# Designing a minibinder against PurS, one candidate at a time

The target was the PurS subunit of bacterial phosphoribosylformylglycinamidine synthase, an enzyme of purine biosynthesis. The binder was a 90-residue helical minibinder.

Target sequence: MRVTVLVRPKEGILDPQGEAVQGSLRKLGFAVGGARVGRLVDLEVEASSEQDARDQAERMCQELLANPLIESFEVEVEVEVEVEGGGA

Starting binder sequence: SKKEERKKKLRSIFEFLLFEIFKGLKSGKTIMKILQELYEKYGDDEDFKEVYTFVNSFKVELAQVRDSYEEFLEKNKSVIEEFDEFLKNQ

Here is the predicted structure of the unmutated complex.
């Protein structure tokens, strides 16, 4: 199953990369109110169901991908077409 | 200048964090544990928090156990280059 993890700074947490992005965009003339920079991780997960894939990805976040003191995460599971269900 | 002195402090914090991560990983701690302990100890300092947030965004890249600090720096050269770019914007 394909899983996407989105990791973002929590609200109120300092985001220096976001401040740098905002500054650079304003120098280019864009009217931005603020920028928050996160990380996107695409994963291939061996899972028996969508919920199983989600549960595994949440553990990956807790163990590595998202620092709970300063970050939040969001897990998105892609819907897969069954590869072995060849009949109508 | 005050700006250059601040950049020196930020770089010193960065080097401190890289070394603490290297040592912690080598001792068997996870990157998450190392980062949480550092934040708990030093997270009240605003300059520390700024560098910490930067380093934390590269925790996946930094999370590999290396045999020496020299190897750790070599394998994480891209993170170091990104930090140098970050400092230019301060």
């Amino acid at each position: 199953m394909r899983v996407t993890v989105l990791v973002r700074p929590k609200e109120g947490i300092l985001d220096p990369q976001g401040e740098a992005v905002q500054g650079s965009l304003r120098k280019l003339g864009f009217a931005v109110g603020g920028a928050r920079v996160g990380r996107l991780v695409d994963l291939e997960v061996e899972a028996s169901s969508e919920q199983d894939a989600r549960d595994q990805a949440e553990r990956m976040c807790q163990e590595l991908l998202a620092n709970p003191l300063i970050e939040s995460f969001e897990v998105e599971v892609e819907v897969e077409v069954e590869v072995e269900g060849g009949g109508a | 200048s005050k700006k250059e002195e601040r950049k020196k402090k930020l770089r010193s914090i960065f080097e401190f964090l890289l070394f603490e991560i290297f040592k912690g990983l080598k001792s068997g701690k996870t990157i998450m544990k190392i980062l949480q302990e550092l934040y708990e100890k030093y997270g009240d300092d605003e300059d520390f928090k700024e560098v910490y947030t930067f380093v934390n965004s590269f925790k996946v890249e930094l999370a590999q156990v290396r045999d020496s600090y020299e190897e750790f720096l070599e394998k994480n050269k891209s993170v170091i280059e990104e930090f140098d770019e970050f400092l230019k914007n301060q």

Everything below, structures and outcomes alike, was computed by a structure prediction model, and none of it has been tested at the bench.

The site on the target centered on a loop running from Leu64 to Ile70, with Glu63 at the end of a helix on one side and Glu71 at the start of a strand on the other. Next to it lay a second patch: Ile13 and Leu14 in a loop, then Pro16, Gln17 and Glu19 in a helix. Arg39 and Val41, on a strand, completed the surface. It was largely greasy, with a few charged and polar residues set into it.

The binder met this surface mainly with its third helix, which ran past both patches. Its second helix covered the 63 to 70 stretch, and its fourth reached Pro16. Each candidate below carried two substitutions and was compared with the template, meaning the best design up to that point.

## 1. Threonine 53 to valine, phenylalanine 86 to tyrosine

Both binder residues touched the target's Pro16 in the starting design, threonine 53 from the third helix and phenylalanine 86 from the fourth. The first substitution swapped a hydroxyl for a methyl group; the second added a hydroxyl to an aromatic ring.

Were the binder to take on both substitutions, the predicted result would be a clear improvement in binding. Valine 53 kept Pro16 and also reached the target's Ile13, while tyrosine 86 stayed against Pro16. A fully nonpolar side chain probably suited the Ile13 and Pro16 patch better, though the pair was only tried together. Both changes entered the template.

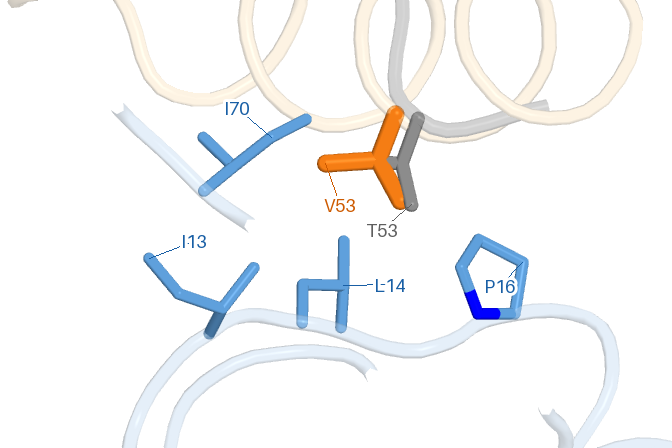
Threonine 53 to valine near target residues Ile13, Leu14, Pro16 and Ile70, with the old side chain in gray, the new one in orange and the target's residues in blue. Dashes in these pictures mark polar contacts in a single prediction; the discussion ignores those that don't recur across predictions.

## 2. Glutamate 50 to alanine, lysine 59 to leucine

On the third helix, glutamate 50 lay against the target's Leu14. Lysine 59 did more: its side chain hydrogen-bonded to the backbone of Leu65, rested on Leu65 and Ala66, and formed a salt bridge with Glu71.

For the double variant, binding to the target probably deteriorates, and by a large margin. The model gave no trustworthy placement for either new residue, so their contacts cannot be read. Leucine has no charge with which to answer Glu71, which may be part of the cause. The template was unchanged.

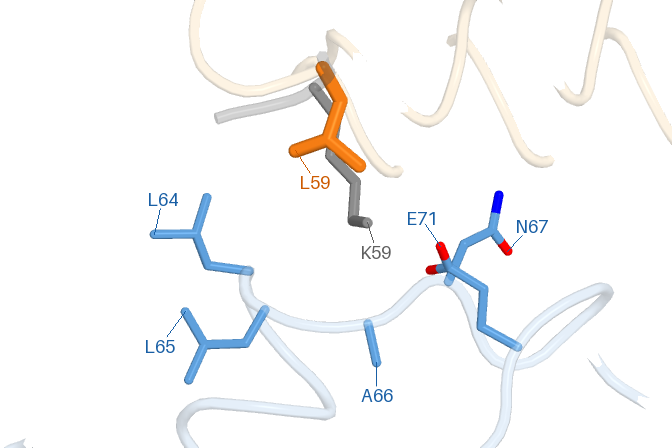
Lysine 59 to leucine, shown with target residues Leu64, Leu65, Ala66, Asn67 and Glu71.

## 3. Valine 53 to leucine, asparagine 56 to histidine

Valine 53, now part of the template, touched Ile13 and Pro16 of the target. Asparagine 56, one helical turn further along, hydrogen-bonded to Asn67 and Glu71 and rested on Ile70.

Predicted binding of the target by this binder after both substitutions deteriorated badly. The new side chains could not be placed with any confidence. Both are larger than the ones they replaced, so crowding is a reasonable guess, but the pair does not show which position mattered more. The template stood.

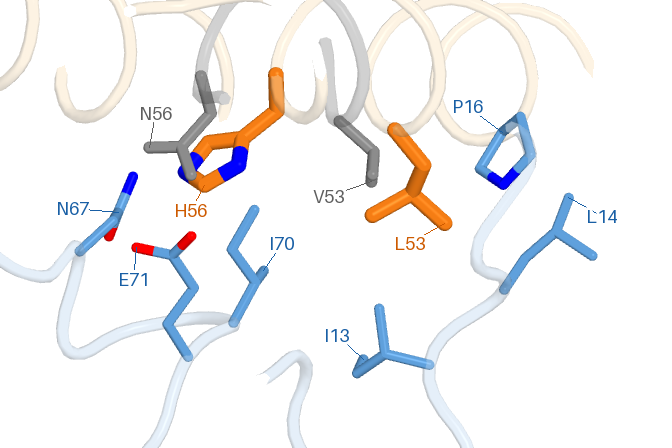
Valine 53 to leucine and asparagine 56 to histidine, with target residues Ile13, Leu14, Pro16, Asn67, Ile70 and Glu71.

## 4. Isoleucine 31 to methionine, tyrosine 52 to histidine

Isoleucine 31, on the second helix, made only slight contact with the target's Leu64. Tyrosine 52, on the third, combined a hydrogen bond to Asn67 with packing against Ile70.

Were the binder to take on this pair, the expected result would be a severe loss of binding. The predicted pose was too uncertain to show what replaced the old contacts. Histidine is smaller and more polar than tyrosine, and so perhaps a poorer partner for Ile70. The template stayed as it was.

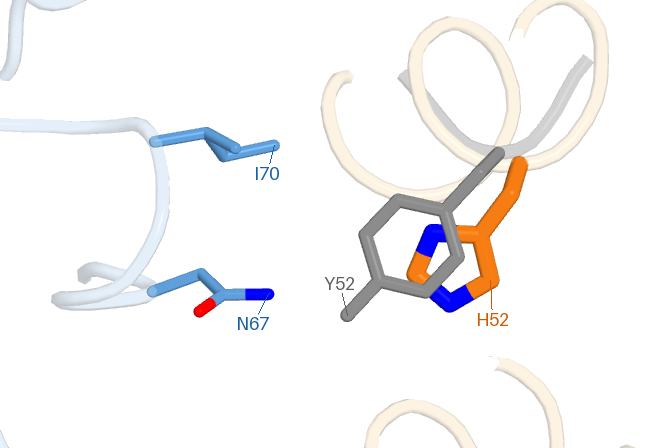
Tyrosine 52 to histidine, beside target residues Asn67 and Ile70.

## 5. Glutamate 50 to isoleucine, valine 60 to phenylalanine

Glutamate 50 still sat on the target's Leu14. Valine 60, also on the third helix, lay close to Arg39, Leu64 and Leu65 but made little of them.

For this double variant, binding to the target probably improves, and clearly so. Isoleucine 50 kept Leu14, and phenylalanine 60 now packed on Arg39, Val41 and Leu65. Elsewhere, methionine 32 gained Pro68, serine 57 gained a hydrogen bond to Gln17, and lysine 59 lost its packing on Ala66. The larger nonpolar ring likely filled space that valine had left open, although isoleucine 50 may share the credit. Both substitutions were carried forward.

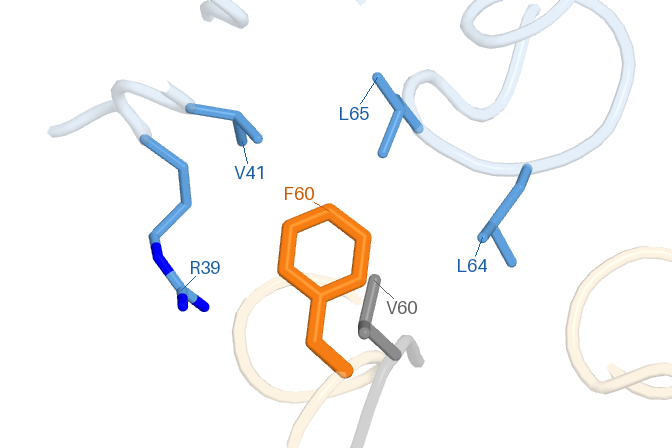
Valine 60 to phenylalanine, with target residues Arg39, Val41, Leu64 and Leu65.

## 6. Methionine 32 to aspartate, serine 57 to phenylalanine

Methionine 32, on the second helix, lay across the target's Leu64, Ala66, Asn67 and Pro68. Serine 57, on the third, hydrogen-bonded to Gln17, and its backbone hydrogen-bonded to Arg39.

Predicted binding after these substitutions deteriorated sharply. Aspartate 32 was left with only glancing contact with Glu63 and Leu64. Phenylalanine 57 kept the backbone bond to Arg39 and packed on Gln17, Val37 and Arg39, yet nearby, glutamine 36 lost Leu69. A negative charge among greasy residues and close to Glu63 was probably unwelcome, though the share due to position 57 is unknown. The template did not change.

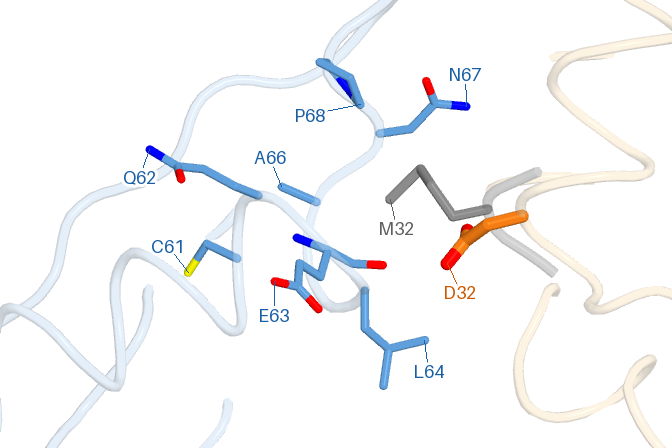
Methionine 32 to aspartate, surrounded by target residues Cys61, Gln62, Glu63, Leu64, Ala66, Asn67 and Pro68.

## 7. Asparagine 56 to histidine, glutamine 90 to proline

Asparagine 56 still held its hydrogen bonds to the target's Asn67 and Glu71 and its packing on Ile70. Glutamine 90, in the loop at the binder's C-terminal end, was at most grazing Glu19.

Were the binder to take on this pair, the modelled result would be a large loss of binding. Again, no dependable pose emerged. Histidine 56 had now appeared in two weakened pairs with different partners, which makes it a suspect; its ring may not replace asparagine's compact polar group. The template was kept.

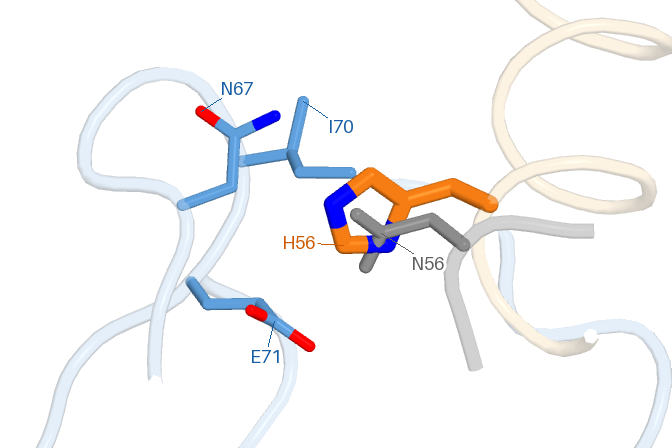
Asparagine 56 to histidine, with target residues Asn67, Ile70 and Glu71.

## 8. Asparagine 56 to leucine, serine 57 to tryptophan

These neighbors both faced the target. Asparagine 56 served Asn67, Ile70 and Glu71, while serine 57 bonded to Gln17 and, through its backbone, to Arg39.

For this variant, binding to the target probably deteriorates, again by a wide margin. Neither new side chain settled into a position worth interpreting. Leucine cannot form side-chain hydrogen bonds, so those to Asn67 and Glu71 would have been forfeited; the bulk of tryptophan could equally have contributed. The template remained.

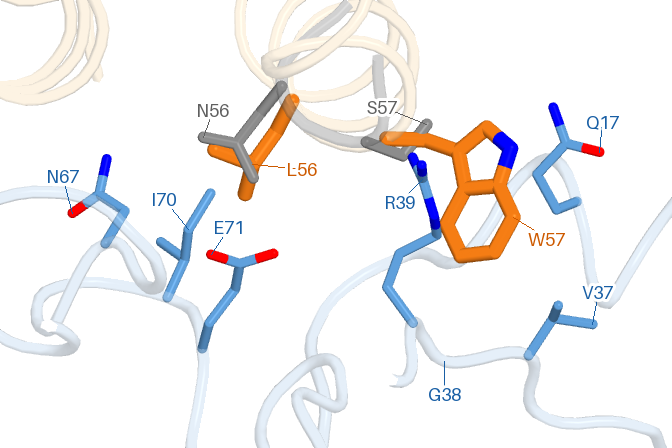
Asparagine 56 to leucine and serine 57 to tryptophan, with target residues Gln17, Val37, Gly38, Arg39, Asn67, Ile70 and Glu71.

## 9. Isoleucine 50 to methionine, phenylalanine 60 to glutamine

Both residues had arrived with the fifth candidate. Isoleucine 50 touched the target's Leu14, and phenylalanine 60 covered Arg39, Val41 and Leu65.

Predicted binding of the target after this pair of substitutions deteriorated greatly. Methionine 50 held Leu14 and even added Pro16, but glutamine 60 kept none of phenylalanine's contacts and touched only Leu64. Methionine 32 also lost Pro68, and serine 57 its bond to Gln17. The contacts point towards position 60, where a polar side chain probably covered the nonpolar surface poorly. The template held.

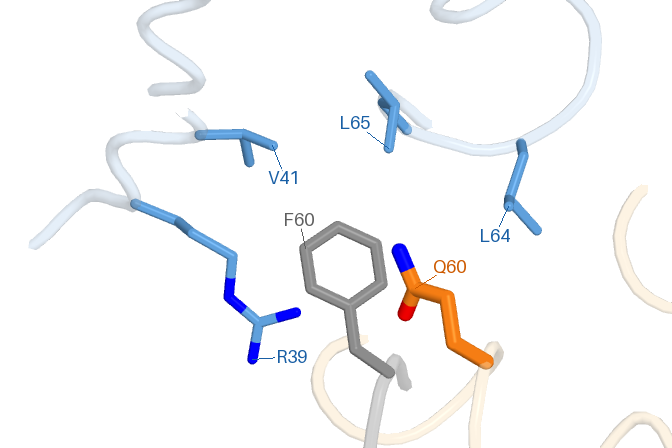
Phenylalanine 60 to glutamine, with target residues Arg39, Val41, Leu64 and Leu65.

## 10. Leucine 35 to tyrosine, phenylalanine 54 to arginine

Leucine 35, on the second helix, only brushed the target's Asn67. Phenylalanine 54, on the third, packed on Pro16.

Were the binder to take on both, the predicted result would be a heavy loss of binding. Tyrosine 35 packed on Asn67 more fully than leucine had, but arginine 54 scarcely met Pro16, and valine 53 lost that proline as well. Trading an aromatic ring for a charged chain beside proline is the likelier weakness, though the pair leaves this unproven. The template was untouched.

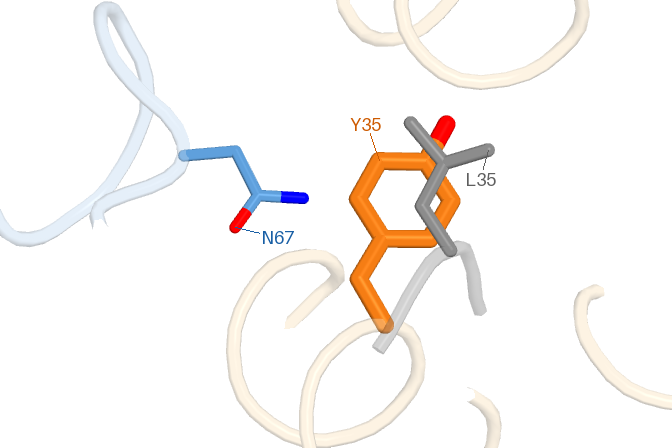
Leucine 35 to tyrosine, next to target residue Asn67.

## 11. Phenylalanine 54 to tyrosine, phenylalanine 60 to glutamate

Phenylalanine 54 rested on the target's Pro16, and phenylalanine 60 on Arg39, Val41 and Leu65. One substitution added just a hydroxyl; the other replaced a ring with a negative charge near an arginine.

For this variant, binding to the target probably deteriorates, and strongly. Glutamate 60 did form a salt bridge with Arg39 and touched Leu64, but gave up Val41 and Leu65. Tyrosine 54 had no lasting contact with the target. The new ion pair apparently did not repay the lost nonpolar contact. The template stayed in place.

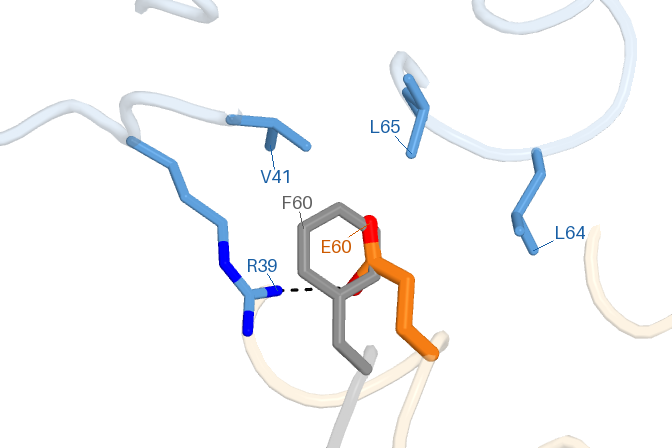
Phenylalanine 60 to glutamate, with target residues Arg39, Val41, Leu64 and Leu65.

## 12. Serine 57 to asparagine, tyrosine 86 to lysine

Serine 57 hydrogen-bonded to the target's Gln17 and, by its backbone, to Arg39. Tyrosine 86, from the first candidate, packed on Pro16 and hydrogen-bonded to Glu19.

Predicted binding after these substitutions deteriorated, plainly but less drastically than in many other pairs. Asparagine 57 kept only the backbone bond to Arg39. Lysine 86 found no stable partner, despite the opposite charge of Glu19 nearby. Phenylalanine 54 also left Pro16, and lysine 59 lost its contacts with Leu65. Losing the aromatic ring at 86 may have loosened the Pro16 side. The template was retained.

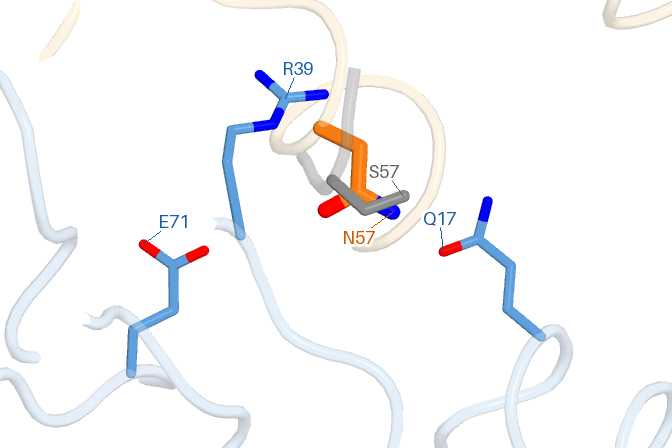
Serine 57 to asparagine, with target residues Gln17, Arg39 and Glu71.

## 13. Leucine 35 to tyrosine, glutamate 61 to tyrosine

Leucine 35 had its slight contact with the target's Asn67. Glutamate 61, on the third helix, formed a salt bridge with Arg39.

Were the binder to take on this pair, the computed result would be a marked loss of binding. Tyrosine 35 still only skimmed Asn67, and tyrosine 61 had no settled contact at all. Phenylalanine 60 also lost Val41. A neutral tyrosine cannot replace the charge that had paired with Arg39, a likely though not isolated cause. The template carried on unaltered.

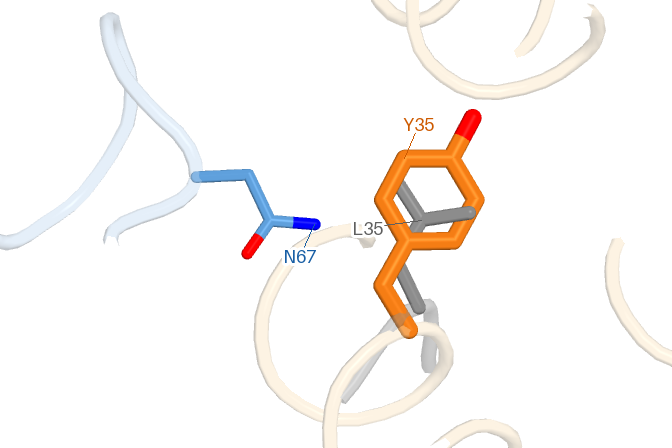
Leucine 35 to tyrosine, beside target residue Asn67.

## 14. Methionine 32 to leucine, phenylalanine 60 to glutamine

Methionine 32 spanned the target's Leu64, Ala66, Asn67 and Pro68; phenylalanine 60 packed on Arg39, Val41 and Leu65.

For this variant, binding to the target probably deteriorates, by a plain rather than large amount. Leucine 32 kept most of the old surface, trading Pro68 for Glu63. Glutamine 60 was reduced to fleeting contact with Arg39, Leu64 and Leu65. The contacts again make the polar residue at 60 the likelier fault, since leucine stayed well engaged. The template was not replaced.

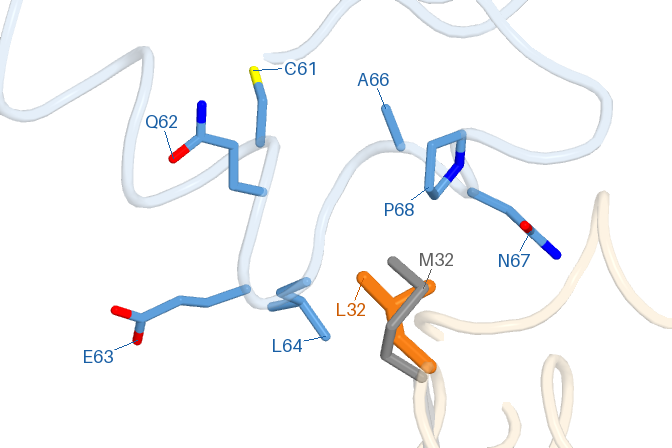
Methionine 32 to leucine, with target residues Cys61, Gln62, Glu63, Leu64, Ala66, Asn67 and Pro68.

## 15. Glutamine 36 to methionine, lysine 49 to phenylalanine

Glutamine 36, on the second helix, packed on the target's Leu69. Lysine 49, near the start of the third, had no consistent contact with the target.

Predicted binding of the target after both substitutions improved clearly. Methionine 36 covered Pro68 as well as Leu69, and phenylalanine 49 packed on Ile70. There were costs: methionine 32 lost Pro68, serine 57 lost its bond to Gln17, and valine 53 exchanged Pro16 for Ile70. Two nonpolar side chains facing nonpolar residues probably outweighed these, with the credit shared. Both joined the template.

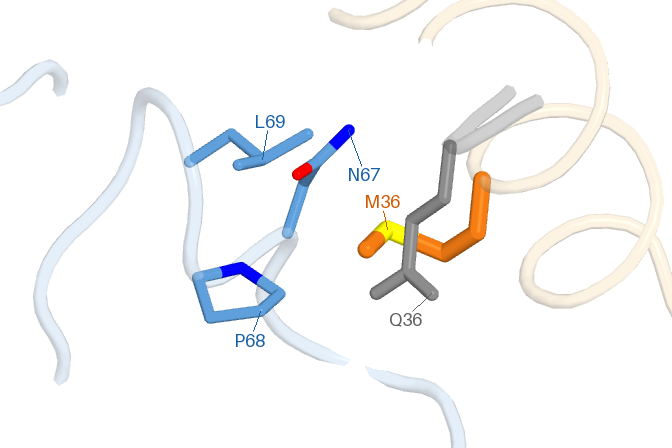
Glutamine 36 to methionine, with target residues Asn67, Pro68 and Leu69.

## 16. Leucine 35 to lysine, phenylalanine 49 to methionine

Leucine 35 still grazed the target's Asn67, and the newly added phenylalanine 49 packed on Ile70.

Were the binder to take on these substitutions, the expected result would be a large loss of binding. The model did not settle on a reliable arrangement, so the contacts explain little. Methionine is still nonpolar, which makes the charge brought in by lysine 35 the more suspicious change, but only tentatively. The template remained the same.

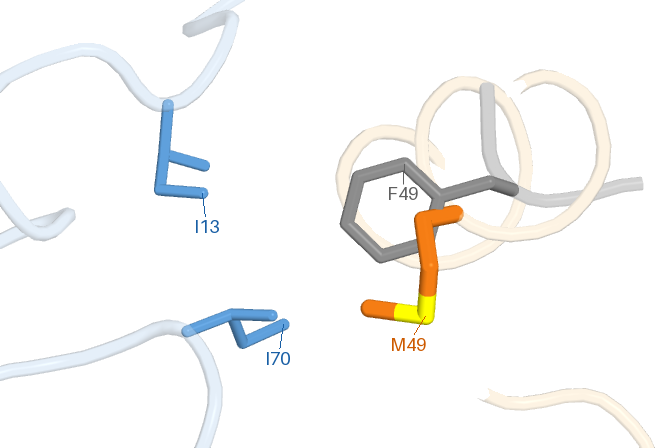
Phenylalanine 49 to methionine, with target residues Ile13 and Ile70.

## 17. Methionine 32 to valine, phenylalanine 60 to methionine

In the current template, methionine 32 touched the target's Glu63, Leu64, Ala66 and Asn67, while phenylalanine 60 held Arg39, Val41 and Leu65.

For this variant, binding to the target probably persists essentially unchanged. Methionine 60 kept all three of phenylalanine's partners. Valine 32 shifted to Gln62, Glu63 and Leu64, while threonine 30 and isoleucine 31 picked up contacts nearby. Both positions stayed nonpolar, which may be why little was lost. With no gain to show, the pair was not adopted.

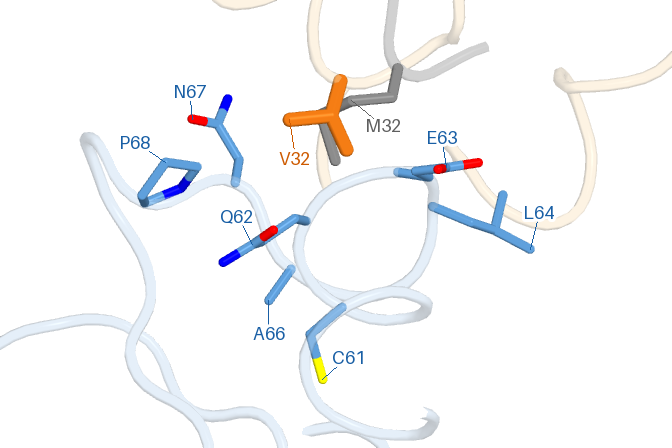
Methionine 32 to valine, with target residues Cys61, Gln62, Glu63, Leu64, Ala66, Asn67 and Pro68.

## 18. Tyrosine 39 to methionine, glutamate 61 to arginine

Tyrosine 39, on the second helix, packed on the target's Leu69. Glutamate 61 kept its salt bridge with Arg39.

Predicted binding after this pair of substitutions deteriorated plainly. Methionine 39 still covered Leu69, but arginine 61 had no firm contact. Lysine 59 also lost its bond to the backbone of Leu65, and phenylalanine 60 lost Val41. Placing a positive charge where a negative one had faced Arg39 was probably the more harmful change. The template was left as it stood.

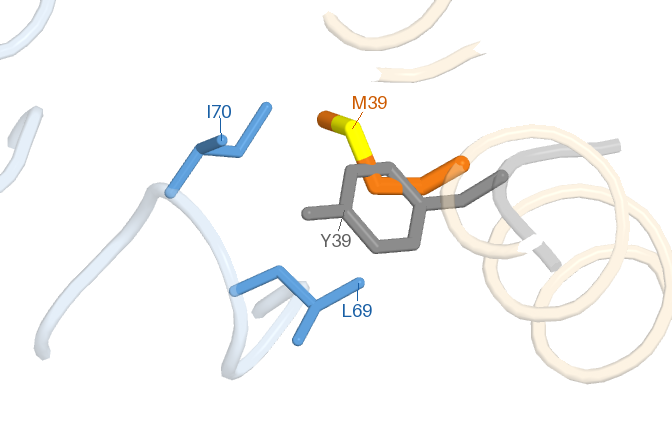
Tyrosine 39 to methionine, with target residues Leu69 and Ile70.

## The best design

The best design overall was the fifteenth candidate. It carried valine 53, tyrosine 86, isoleucine 50, phenylalanine 60, methionine 36 and phenylalanine 49, and its predicted binding was far better than that of the start.

Final binder sequence: SKKEERKKKLRSIFEFLLFEIFKGLKSGKTIMKILMELYEKYGDDEDFFIVYVFVNSFKFELAQVRDSYEEFLEKNKSVIEEFDEYLKNQ

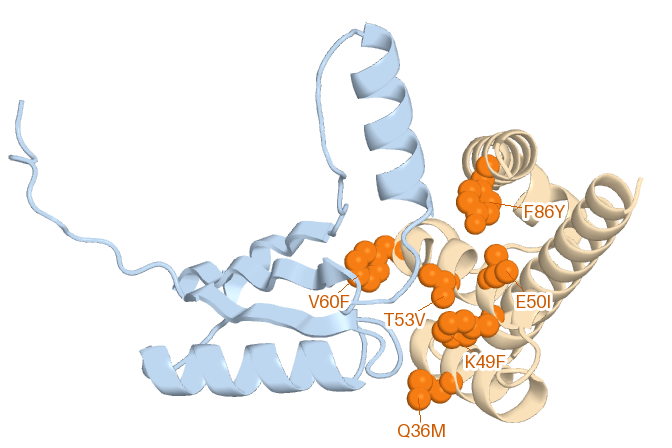
The whole final complex, target in pale blue and binder in pale orange, with the side chains that differ from the start as orange spheres.

## What this target wants from a binder

The predictions favor a third helix that is nonpolar where it meets nonpolar surface and polar only where it has a partner. Position 60 gave the most consistent signal: phenylalanine or methionine covered Arg39, Val41 and Leu65, while every pair with glutamine or glutamate there lost ground, even when glutamate gained a salt bridge. Isoleucine 50, valine 53 and phenylalanine 49 suited Leu14, Ile13 and Ile70. Phenylalanine 54 is best kept against Pro16, since pairs with arginine or tyrosine there fell badly.

The polar positions deserve equal care. Asparagine 56, bonded to Asn67 and Glu71, was never replaced without a large predicted loss. Lysine 59 matches Glu71, and glutamate 61 matches Arg39; pairs that removed either charge all weakened. Tyrosine 52 probably belongs too, on the evidence of one pair. Serine 57 is best left small, as phenylalanine, tryptophan and asparagine all appeared in losing pairs.

On the second helix, position 32 calls for a nonpolar side chain: valine was tolerated, leucine kept good contact, and aspartate came with a large loss. Methionine 36 and tyrosine 39 cover Pro68 and Leu69, and leucine 35 is safer unchanged. On the fourth, tyrosine 86 suits Pro16 better than lysine appeared to.

What to avoid, then, is charge against the greasy loop, bulk beside serine 57, and the loss of a matched charge. Because substitutions always came in pairs, these are leanings, strongest where a position failed with several different partners.